# An antibody against the helical face of a RelE/ParE toxin

A glutamate stood out at this site, a negative charge beside a broad stretch of hydrophobic helix. The target was a bacterial RelE/ParE family toxin from a type II toxin-antitoxin system, and the binder was an antibody Fv. Both the structures and the verdicts on whether a substitution helped, hurt or left binding alone came from computation, not measurement.

Target sequence: MTDRVKTLIPRQAANQDAADAVDYLVREAGLEVALRFIEAFEDACLHISTHPESGSPRFGWELDRPGLRVWPVQGFGYLAFYYVEEDFVDLWRVLHTSRDIPSSLLGYLTD

Starting Fv: VH: QVQLQESGPGLVKPSETLSLTCTVSGSSLSSLAWHWVRQPPGKGLEGLGVIFKSGFILYNSALMSRVTISKDNSKSQVSLKMSSLTAADTAVYYCARILDGLRADVWGQGTTVTVSS VL: DIQMTQSPSSLSASLGDRVTISCSASQGIDKYLNWYQQKPDGTVKLLIYYADKLESGVPSRFSGSGSGTDYTLTISSLQPEDIATYYCQQYYPFPLTFGGGTKLEIK

Predicted complex (target, then binder):
Amino acid sequence: MTDRVKTLIPRQAANQDAADAVDYLVREAGLEVALRFIEAFEDACLHISTHPESGSPRFGWELDRPGLRVWPVQGFGYLAFYYVEEDFVDLWRVLHTSRDIPSSLLGYLTD
Amino acid sequence: QVQLQESGPGLVKPSETLSLTCTVSGSSLSSLAWHWVRQPPGKGLEGLGVIFKSGFILYNSALMSRVTISKDNSKSQVSLKMSSLTAADTAVYYCARILDGLRADVWGQGTTVTVSS
Amino acid sequence: DIQMTQSPSSLSASLGDRVTISCSASQGIDKYLNWYQQKPDGTVKLLIYYADKLESGVPSRFSGSGSGTDYTLTISSLQPEDIATYYCQQYYPFPLTFGGGTKLEIK
């Protein structure tokens, strides 16, 4: 049995979430911090791609969304929310832990 | 030796979708970031977006509704799709490798795309 | 989006001349600026990153300076191979935008 790296495909909303985080960090903390966020986000995505089953299912139960998993962006207060599909990882959102995560996810999930 | 080679259709009709590929040799596609840039005739360079190793993309906001960037690590290819073409999309299209600090250190030769009726 | 304005749009100079090219940003970019050289055959090369850092393998006659909104690229002694169009590009990450270019010719 070989571990397969699944292609991670960010949805438009997840890509926009990450882009917004970068823009915020450039303005508030400088480009060096924003570049470290990109690196940390990339590391999170690599982990999800290689170990998609390792993300916490906690928010899936709270929101009645079976299969929804979460993995943290290390060193930053962001969580990556994703589903594992047969051939890829479906990255749905990248949300700061201070946000109203249930409301943000429910608004997106009607999409 | 790192080499980037863009390829595409050359001539495309208005309203159609452009598909370009950048084939990478001598460098790991999966561990770096990649930029698509275009240059209309007689004009300057215009960035279209950067795809990072995770598949995260920073798009040019003016074009993001029409542009999709993707990659296929197994084929060592970065792709650009652009829908709803007009004559204004006539340009030379380049791909480039992005290193740390968002610097584009290696560029392809470019491929010319003409959008004409 | 951050607009980058380059001046002059074109420039002729003699071999050995000191050449200065300007780039102005529509807002402060805190030295997050690269300079690129595009040869007449279309080949593009990175010269300077972070406003004033020389890329490996680039001749020391190239230098960059600036802060805030105003940046310059300097060629201390113009050589024949420096015939090119020069572009600044800001990398405040969203979106990455280029200046309009400065076409440099030798008299």
């Amino acid at each position: 049995m070989t571990d397969r790296v699944k292609t991670l495909i960010p949805r438009q909303a997840a890509n926009q979430d990450a882009a917004d985080a970068v823009d915020y960090l450039v303005r508030e903390a400088g480009l060096e911090v924003a570049l470290r966020f990109i690196e940390a986000f990339e590391d999170a995505c690599l982990h999800i791609s290689t170990h998609p089953e390792s993300g916490s299912p906690r928010f899936g139960w709270e929101l009645d969304r079976p299969g929804l998993r979460v993995w943290p962006v290390q060193g930053f207060g962001y969580l990556a929310f994703y589903y594992v599909e047969e051939d890829f990882v479906d990255l749905w959102r990248v949300l700061h832990t201070s946000r109203d995560i249930p409301s943000s996810l429910l608004g997106y999930l009607t999409d | 030796q790192v080499q980037l080679q863009e390829s595409g259709p050359g001539l495309v009709k208005p309203s159609e979708t452009l598909s370009l590929t950048c084939t990478v040799s001598g460098s790991s596609l999966s561990s770096l970031a990649w930029h698509w840039v275009r240059q209309p005739p007689g004009k300057g360079l215009e960035g279209l977006g950067v795809i990072f190793k995770s598949g995260f993309i920073l798009y040019n906001s003016a074009l993001m509704s029409r542009v999709t960037i993707s990659k296929d690590n197994s084929k060592s290819q970065v792709s650009l799709k652009m829908s709803s073409l007009t004559a204004a999309d006539t340009a030379v299209y380049y791909c480039a490798r992005i290193l740390d600090g968002l610097r584009a250190d290696v560029w392809g030769q470019g491929t010319t795309v003409t959008v004409s009726s | 989006d951050i607009q980058m304005t380059q001046s002059p749009s074109s420039l002729s100079a003699s071999l050995g001349d000191r050449v200065t090219i300007s780039c102005s940003a529509s807002q402060g970019i805190d030295k997050y600026l690269n300079w690129y050289q595009q040869k007449p055959d279309g080949t593009v090369k990175l010269l300077i990153y972070y406003a004033d850092k020389l890329e490996s393998g680039v001749p020391s006659r190239f230098s960059g300076s600036g802060s805030g909104t105003d940046y310059t690229l300097t060629i201390s002694s113009l050589q024949p191979e420096d015939i090119a169009t020069y572009y600044c590009q800001q990398y405040y990450p969203f979106p990455l935008t280029f200046g309009g270019g400065t076409k440099l010719e030798i008299k």

Numbering runs sequentially along each chain, without an antibody scheme. Binder residues are marked heavy or light, and unmarked residues belong to the target.

That glutamate, E42, initially hydrogen-bonded with heavy K53 and heavy S54 in CDR-H2. Nearby, heavy F52 met I38, and heavy F56 lay across N15, A18, A19 and F41. Heavy L102 reached L35, light Y32 and light Y91 met L31, and light Y92 covered V26. Each step was compared with the baseline, the best design up to that point.

## CDR-H2 and the surface around E42

In step 1, heavy S54R gave a better predicted binder. The serine had hydrogen-bonded to E42 and touched C45. Arginine gave up the side-chain hydrogen bond and C45, but kept the backbone bond to E42 and formed a salt bridge with D43. Heavy G55 and heavy F56 gained backbone bonds to E42, while heavy I57 lost one to N15. A long, positive side chain probably suited this acidic pair, and the variant became the baseline.

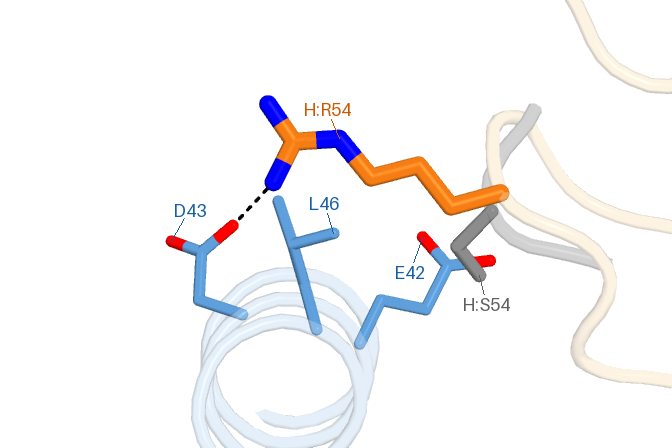
Heavy S54R near E42, D43 and L46, with the old binder laid onto the new pose: old side chain gray, new one orange, target residues blue. These views use one predicted model apiece and draw its polar contacts as dashes; some don't hold up in repeat predictions, and the text doesn't count them.

Step 2 combined heavy F56L, heavy L102Y and light Y32M, and the modelled interaction held about steady. The smaller leucine kept F41 and E42 but lost A18, I38 and the backbone bond. Heavy Y102 let go of L35, and light M32 traded L31 for V26. New contacts from heavy Y59 and heavy M64 around N15 may have compensated. The baseline stayed.

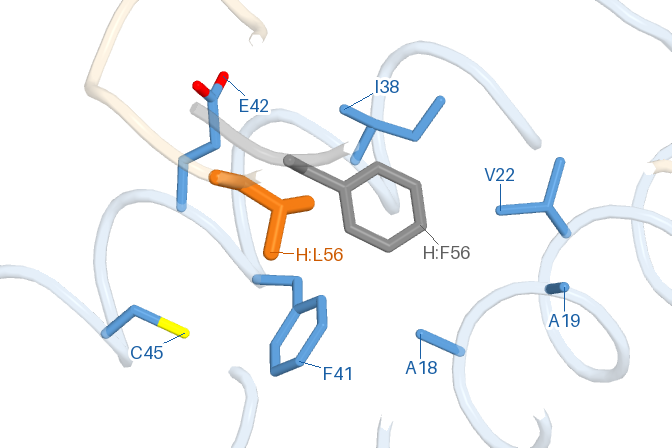
Heavy F56L among A18, I38, F41 and E42.

Heavy F52D, heavy K53R and heavy G55N, in step 3, made a far poorer predicted binder. No reliable pose emerged. In the baseline these positions had supplied a hydrophobic contact with I38, a salt bridge with E39 and a backbone bond to E42. Placing a carboxylate near I38 and these glutamates was plausibly costly, although the three substitutions could not be separated.

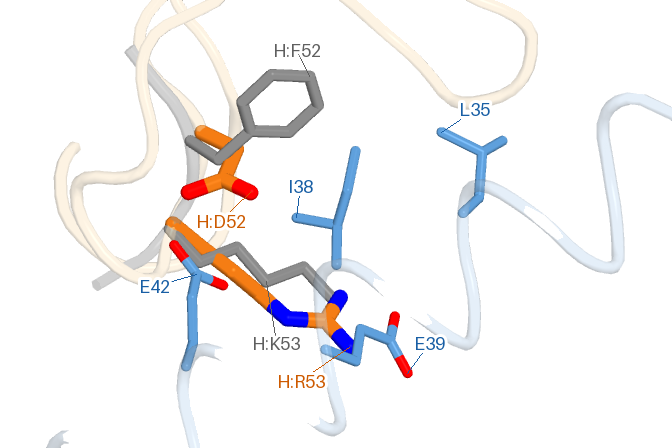
Heavy K53R and heavy F52D near I38, E39 and E42, with the variant laid onto the earlier pose.

With heavy F56M alone, in step 4, the modelled interaction got weaker. Methionine reached the same A18, I38, F41 and E42 and kept the backbone bond, so the contacts did not explain the loss. A flexible chain may have filled the space less well, though step 2 suggested that a ring was not indispensable.

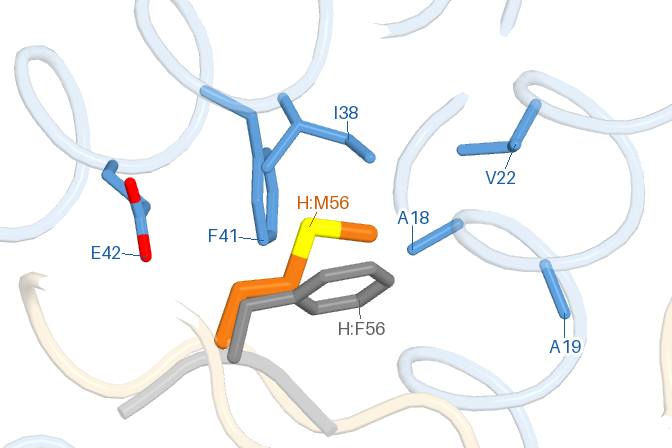
Heavy F56M beside A18, I38, F41 and E42.

Step 5 tried heavy F52L, heavy G55Y and light Y92E, yielding a much poorer predicted binder that could not be placed with confidence. The original residues had met I38, E42, and the V26 and R27 pair, respectively. As in step 3, both the ring at heavy 52 and the glycine at heavy 55 were gone. Glycine permits tight turns, so its loss might have distorted the loop, but neither step isolated it.

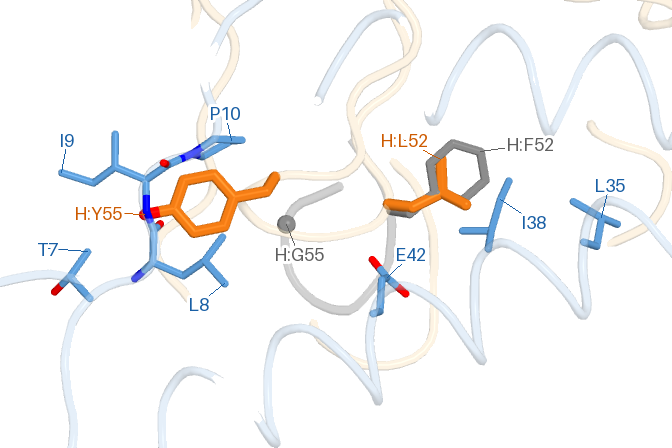
Heavy F52L and heavy G55Y near P10, I38 and E42, with the variant laid onto the earlier pose.

## From I38 across to CDR-L3

Heavy F52W with light P93S, in step 6, left the modelled interaction essentially unchanged. The larger tryptophan kept I38 and extended to L35, while light 93 only grazed the target as either residue. The added hydrophobic contact brought no net gain, and neither substitution was kept.

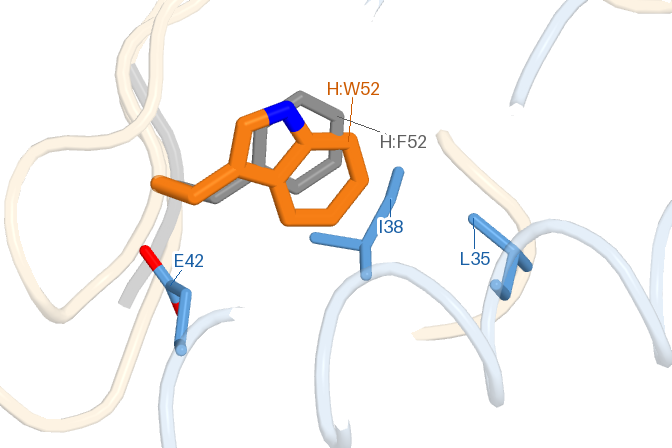
Heavy F52W beside L35, I38 and E42.

In step 7, heavy F52W returned with heavy G101T and light Y92N, and the modelled interaction got stronger. Tryptophan again spanned L35 and I38. Heavy 101 went from brushing L31 and L35 to having no persistent contact. Light N92 largely withdrew from V26 and R27, and light F94 moved against V26, while light Y32 lost a hydrogen bond to the L31 backbone. Given step 6, tryptophan could not simply take the credit; a rearranged CDR-L3 may have contributed. All three entered the baseline.

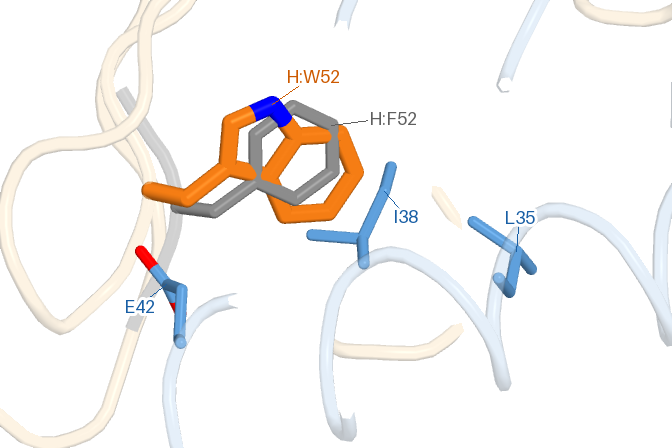
Heavy F52W with L35, I38 and E42.

A better predicted binder came from step 8, heavy S31D with light P93G. Heavy 31 had no lasting target contact before or after, and light 93 still only skimmed V26. The contacts offered no explanation, though glycine might have let the loop settle differently. Both were carried forward.

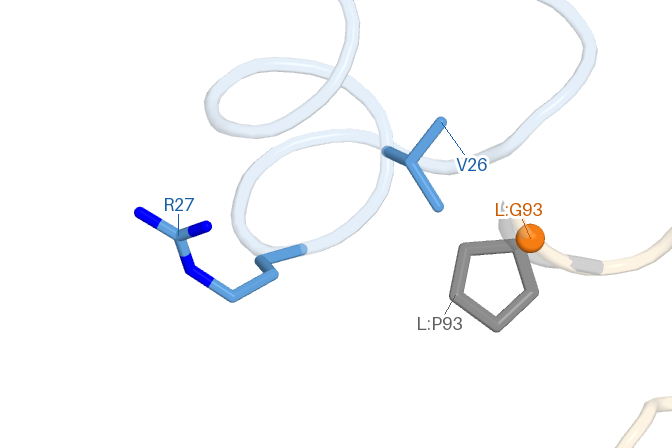
Light P93G near V26 and R27.

Step 9 introduced heavy L102F and light G93F, and the modelled interaction became much weaker. Heavy F102 met L31 and L35 as leucine had, and light F93 reached D23 where glycine had skimmed V26. However, the pose shifted: the heavy chain gained contacts at Q12, N15 and A18, while heavy R54 lost L46 and heavy F56 lost V22 and I38. The extra bulk probably pushed CDR-H2 out of its seat.

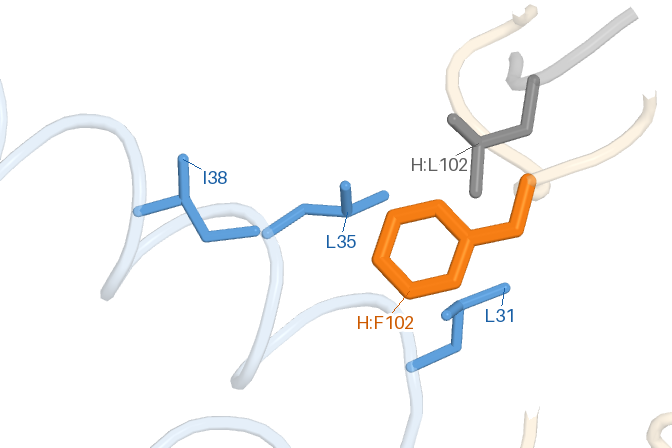
Heavy L102F near L31, L35 and I38.

## CDR-H1 and the hydrophobic patches

After heavy A33V, in step 10, the design was neither a better nor a poorer predicted binder. Neither side chain engaged the target consistently. Light Y32 gained a hydrogen bond to E32 without evident benefit, and alanine stayed.

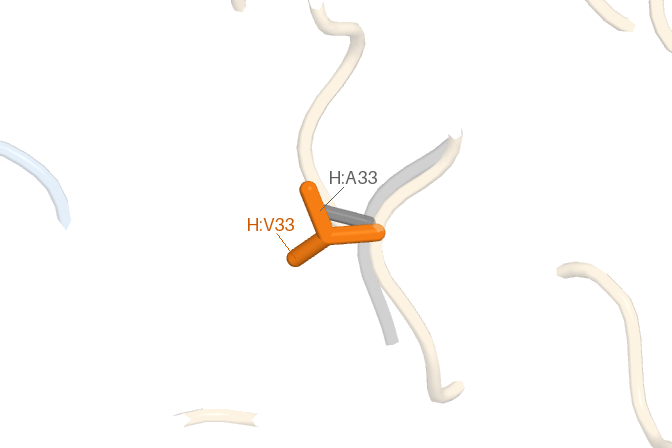
Heavy A33V, with no target residue close enough to draw.

The pairing of heavy F56H and light Y32G in step 11 produced a far poorer predicted binder, with no trustworthy pose. Heavy F56 had lain against A18, V22, I38, F41 and E42, and light Y32 against L31. A polar imidazole and a missing side chain likely undermined two hydrophobic patches at once, in unknown proportions.

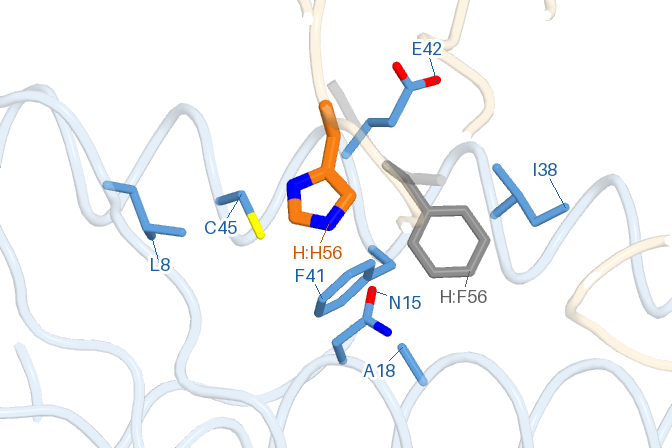
Heavy F56H among A18, I38, F41 and E42.

The modelled interaction weakened sharply in step 12, with light N92R and light F94L. Arginine, like asparagine, made only glancing contacts around V26 and L31. Leucine kept L31 but met V26 instead of V22, and heavy L58 lost A19. New heavy-chain contacts with L35 and E39 did not make up the difference. Either losing the ring's reach to V22 or placing a charge beside hydrophobic residues could have been responsible.

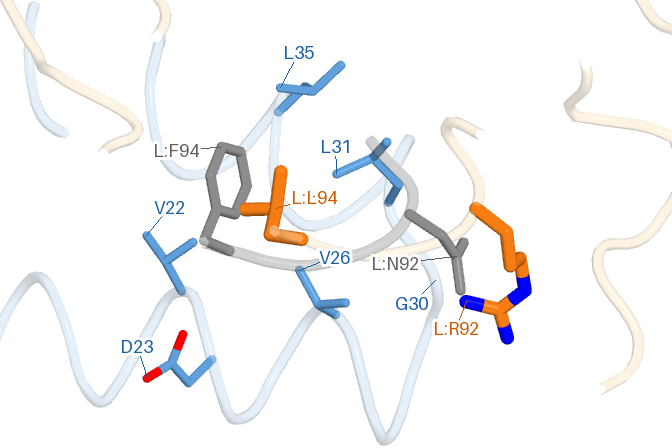
Light F94L and light N92R near V22, V26, G30 and L31.

## The rim and the loops around the site

Step 13, heavy S28P, left the modelled interaction much as it was. Neither residue held a target contact, and CDR-H1 apparently accommodated the rigid proline. It was not adopted.

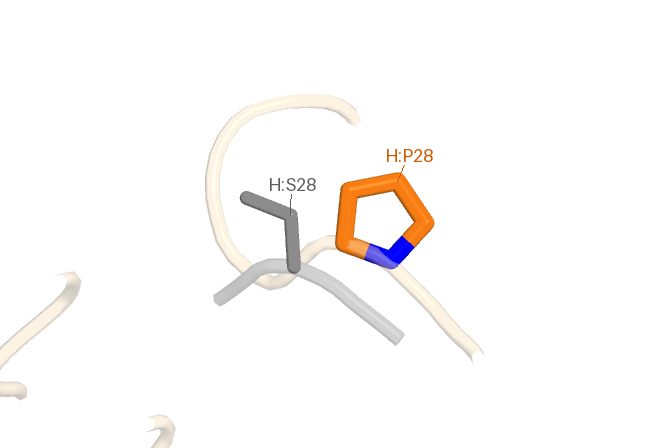
Heavy S28P, with no target residue within drawing range.

Light D52S made step 14 a poorer predicted binder. This CDR-L2 position had no stable target contact in either form, so the cause was unclear. Aspartate may have acted indirectly, through loop structure or charge.

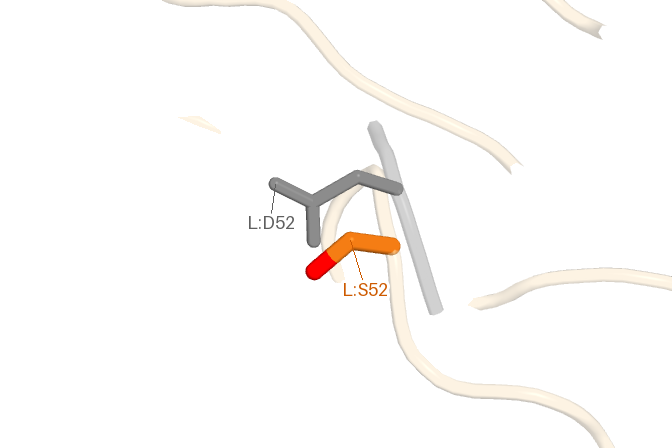
Light D52S, with no target residue near enough to show.

For heavy W34I, in step 15, the modelled interaction stayed about level. The position itself remained out of steady contact. Elsewhere, heavy F56 regained A19 and heavy I57 its backbone bond to N15, while heavy L102 lost L31. These changes may have cancelled, and tryptophan was retained.

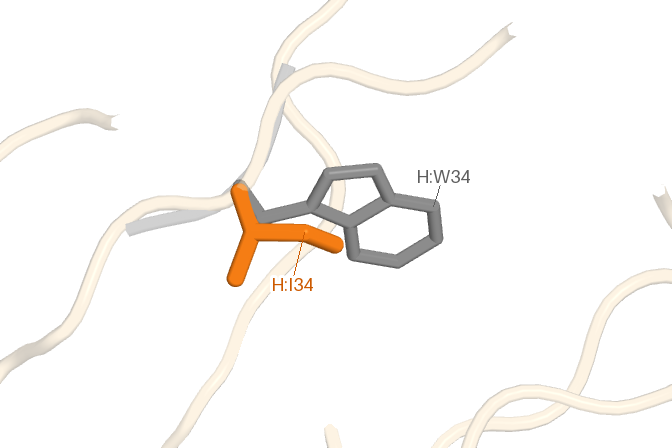
Heavy W34I, with no target residue close enough to appear.

In step 16, heavy W52P and heavy K53R gave a much poorer predicted binder, again without a dependable pose. Tryptophan had rested against I38, whereas lysine had only brushed E42. Proline removed the ring and constrained the backbone, making it the likelier cause. Still, heavy K53R had also been present in step 3 and was never tested alone.

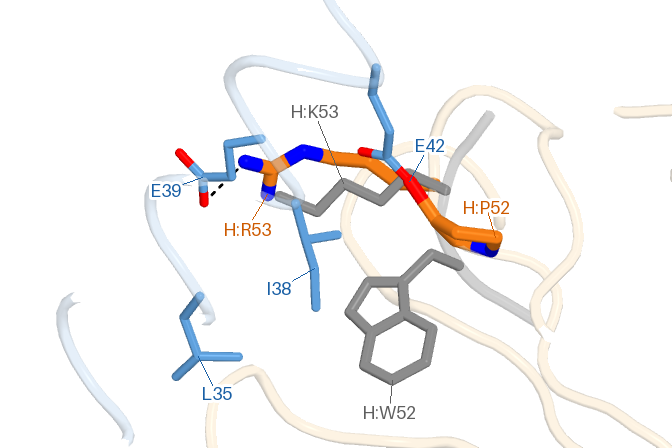
Heavy W52P and heavy K53R near I38, E39 and E42, with the variant laid onto the earlier pose.

Step 17 joined heavy S28P to light Y91S and gave a comparable predicted binder. Heavy 28 again stayed clear of the target, while serine reduced the tyrosine's contact with L31 to a graze. Since the proline alone had been neutral, this tyrosine appeared dispensable, perhaps because other residues also covered L31. The baseline was kept.

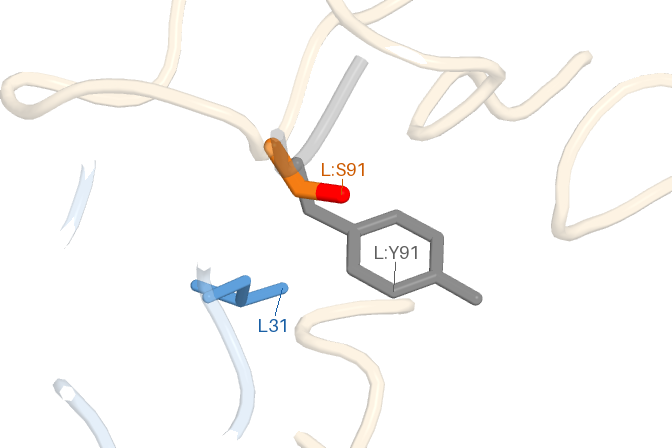
Light Y91S beside L31.

## What the target wanted

The best design came from step 8 and was a far better predicted binder than the start, with a confidently modelled interface. It carried heavy S31D, F52W, S54R and G101T, and light Y92N and P93G.

Final Fv: VH: QVQLQESGPGLVKPSETLSLTCTVSGSSLSDLAWHWVRQPPGKGLEGLGVIWKRGFILYNSALMSRVTISKDNSKSQVSLKMSSLTAADTAVYYCARILDTLRADVWGQGTTVTVSS VL: DIQMTQSPSSLSASLGDRVTISCSASQGIDKYLNWYQQKPDGTVKLLIYYADKLESGVPSRFSGSGSGTDYTLTISSLQPEDIATYYCQQYNGFPLTFGGGTKLEIK

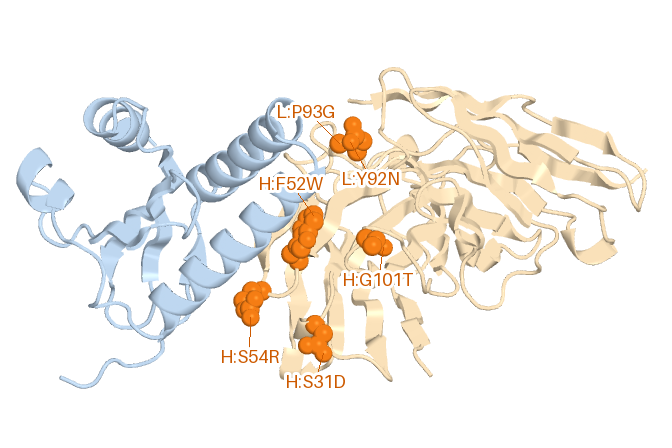
The final complex, with the target pale blue, the binder pale orange and side chains that differ from the start as orange spheres.

The predictions favored a CDR-H2 that held E42 through the backbone of heavy 54 to 56, with arginine at heavy 54 reaching D43 and L46. They favored phenylalanine at heavy 56 over A18, V22, I38 and F41, and either phenylalanine or tryptophan at heavy 52 against I38. Hydrophobic surfaces completed the interface: heavy L58 on A19, heavy L102 on L31 and L35, light F94 on V22 and L31, and light Y32 on L31. Light Y91 seemed to matter less.

Among single substitutions, the predictions disfavored heavy F56M and light D52S. Combined substitutions gave more tentative warnings: avoid nonaromatic residues at heavy 52, replacing heavy G55, adding bulk at heavy 102 and light 93 together, pairing light N92R with light F94L, or stripping hydrophobic surface from heavy 56 and light 32 at once.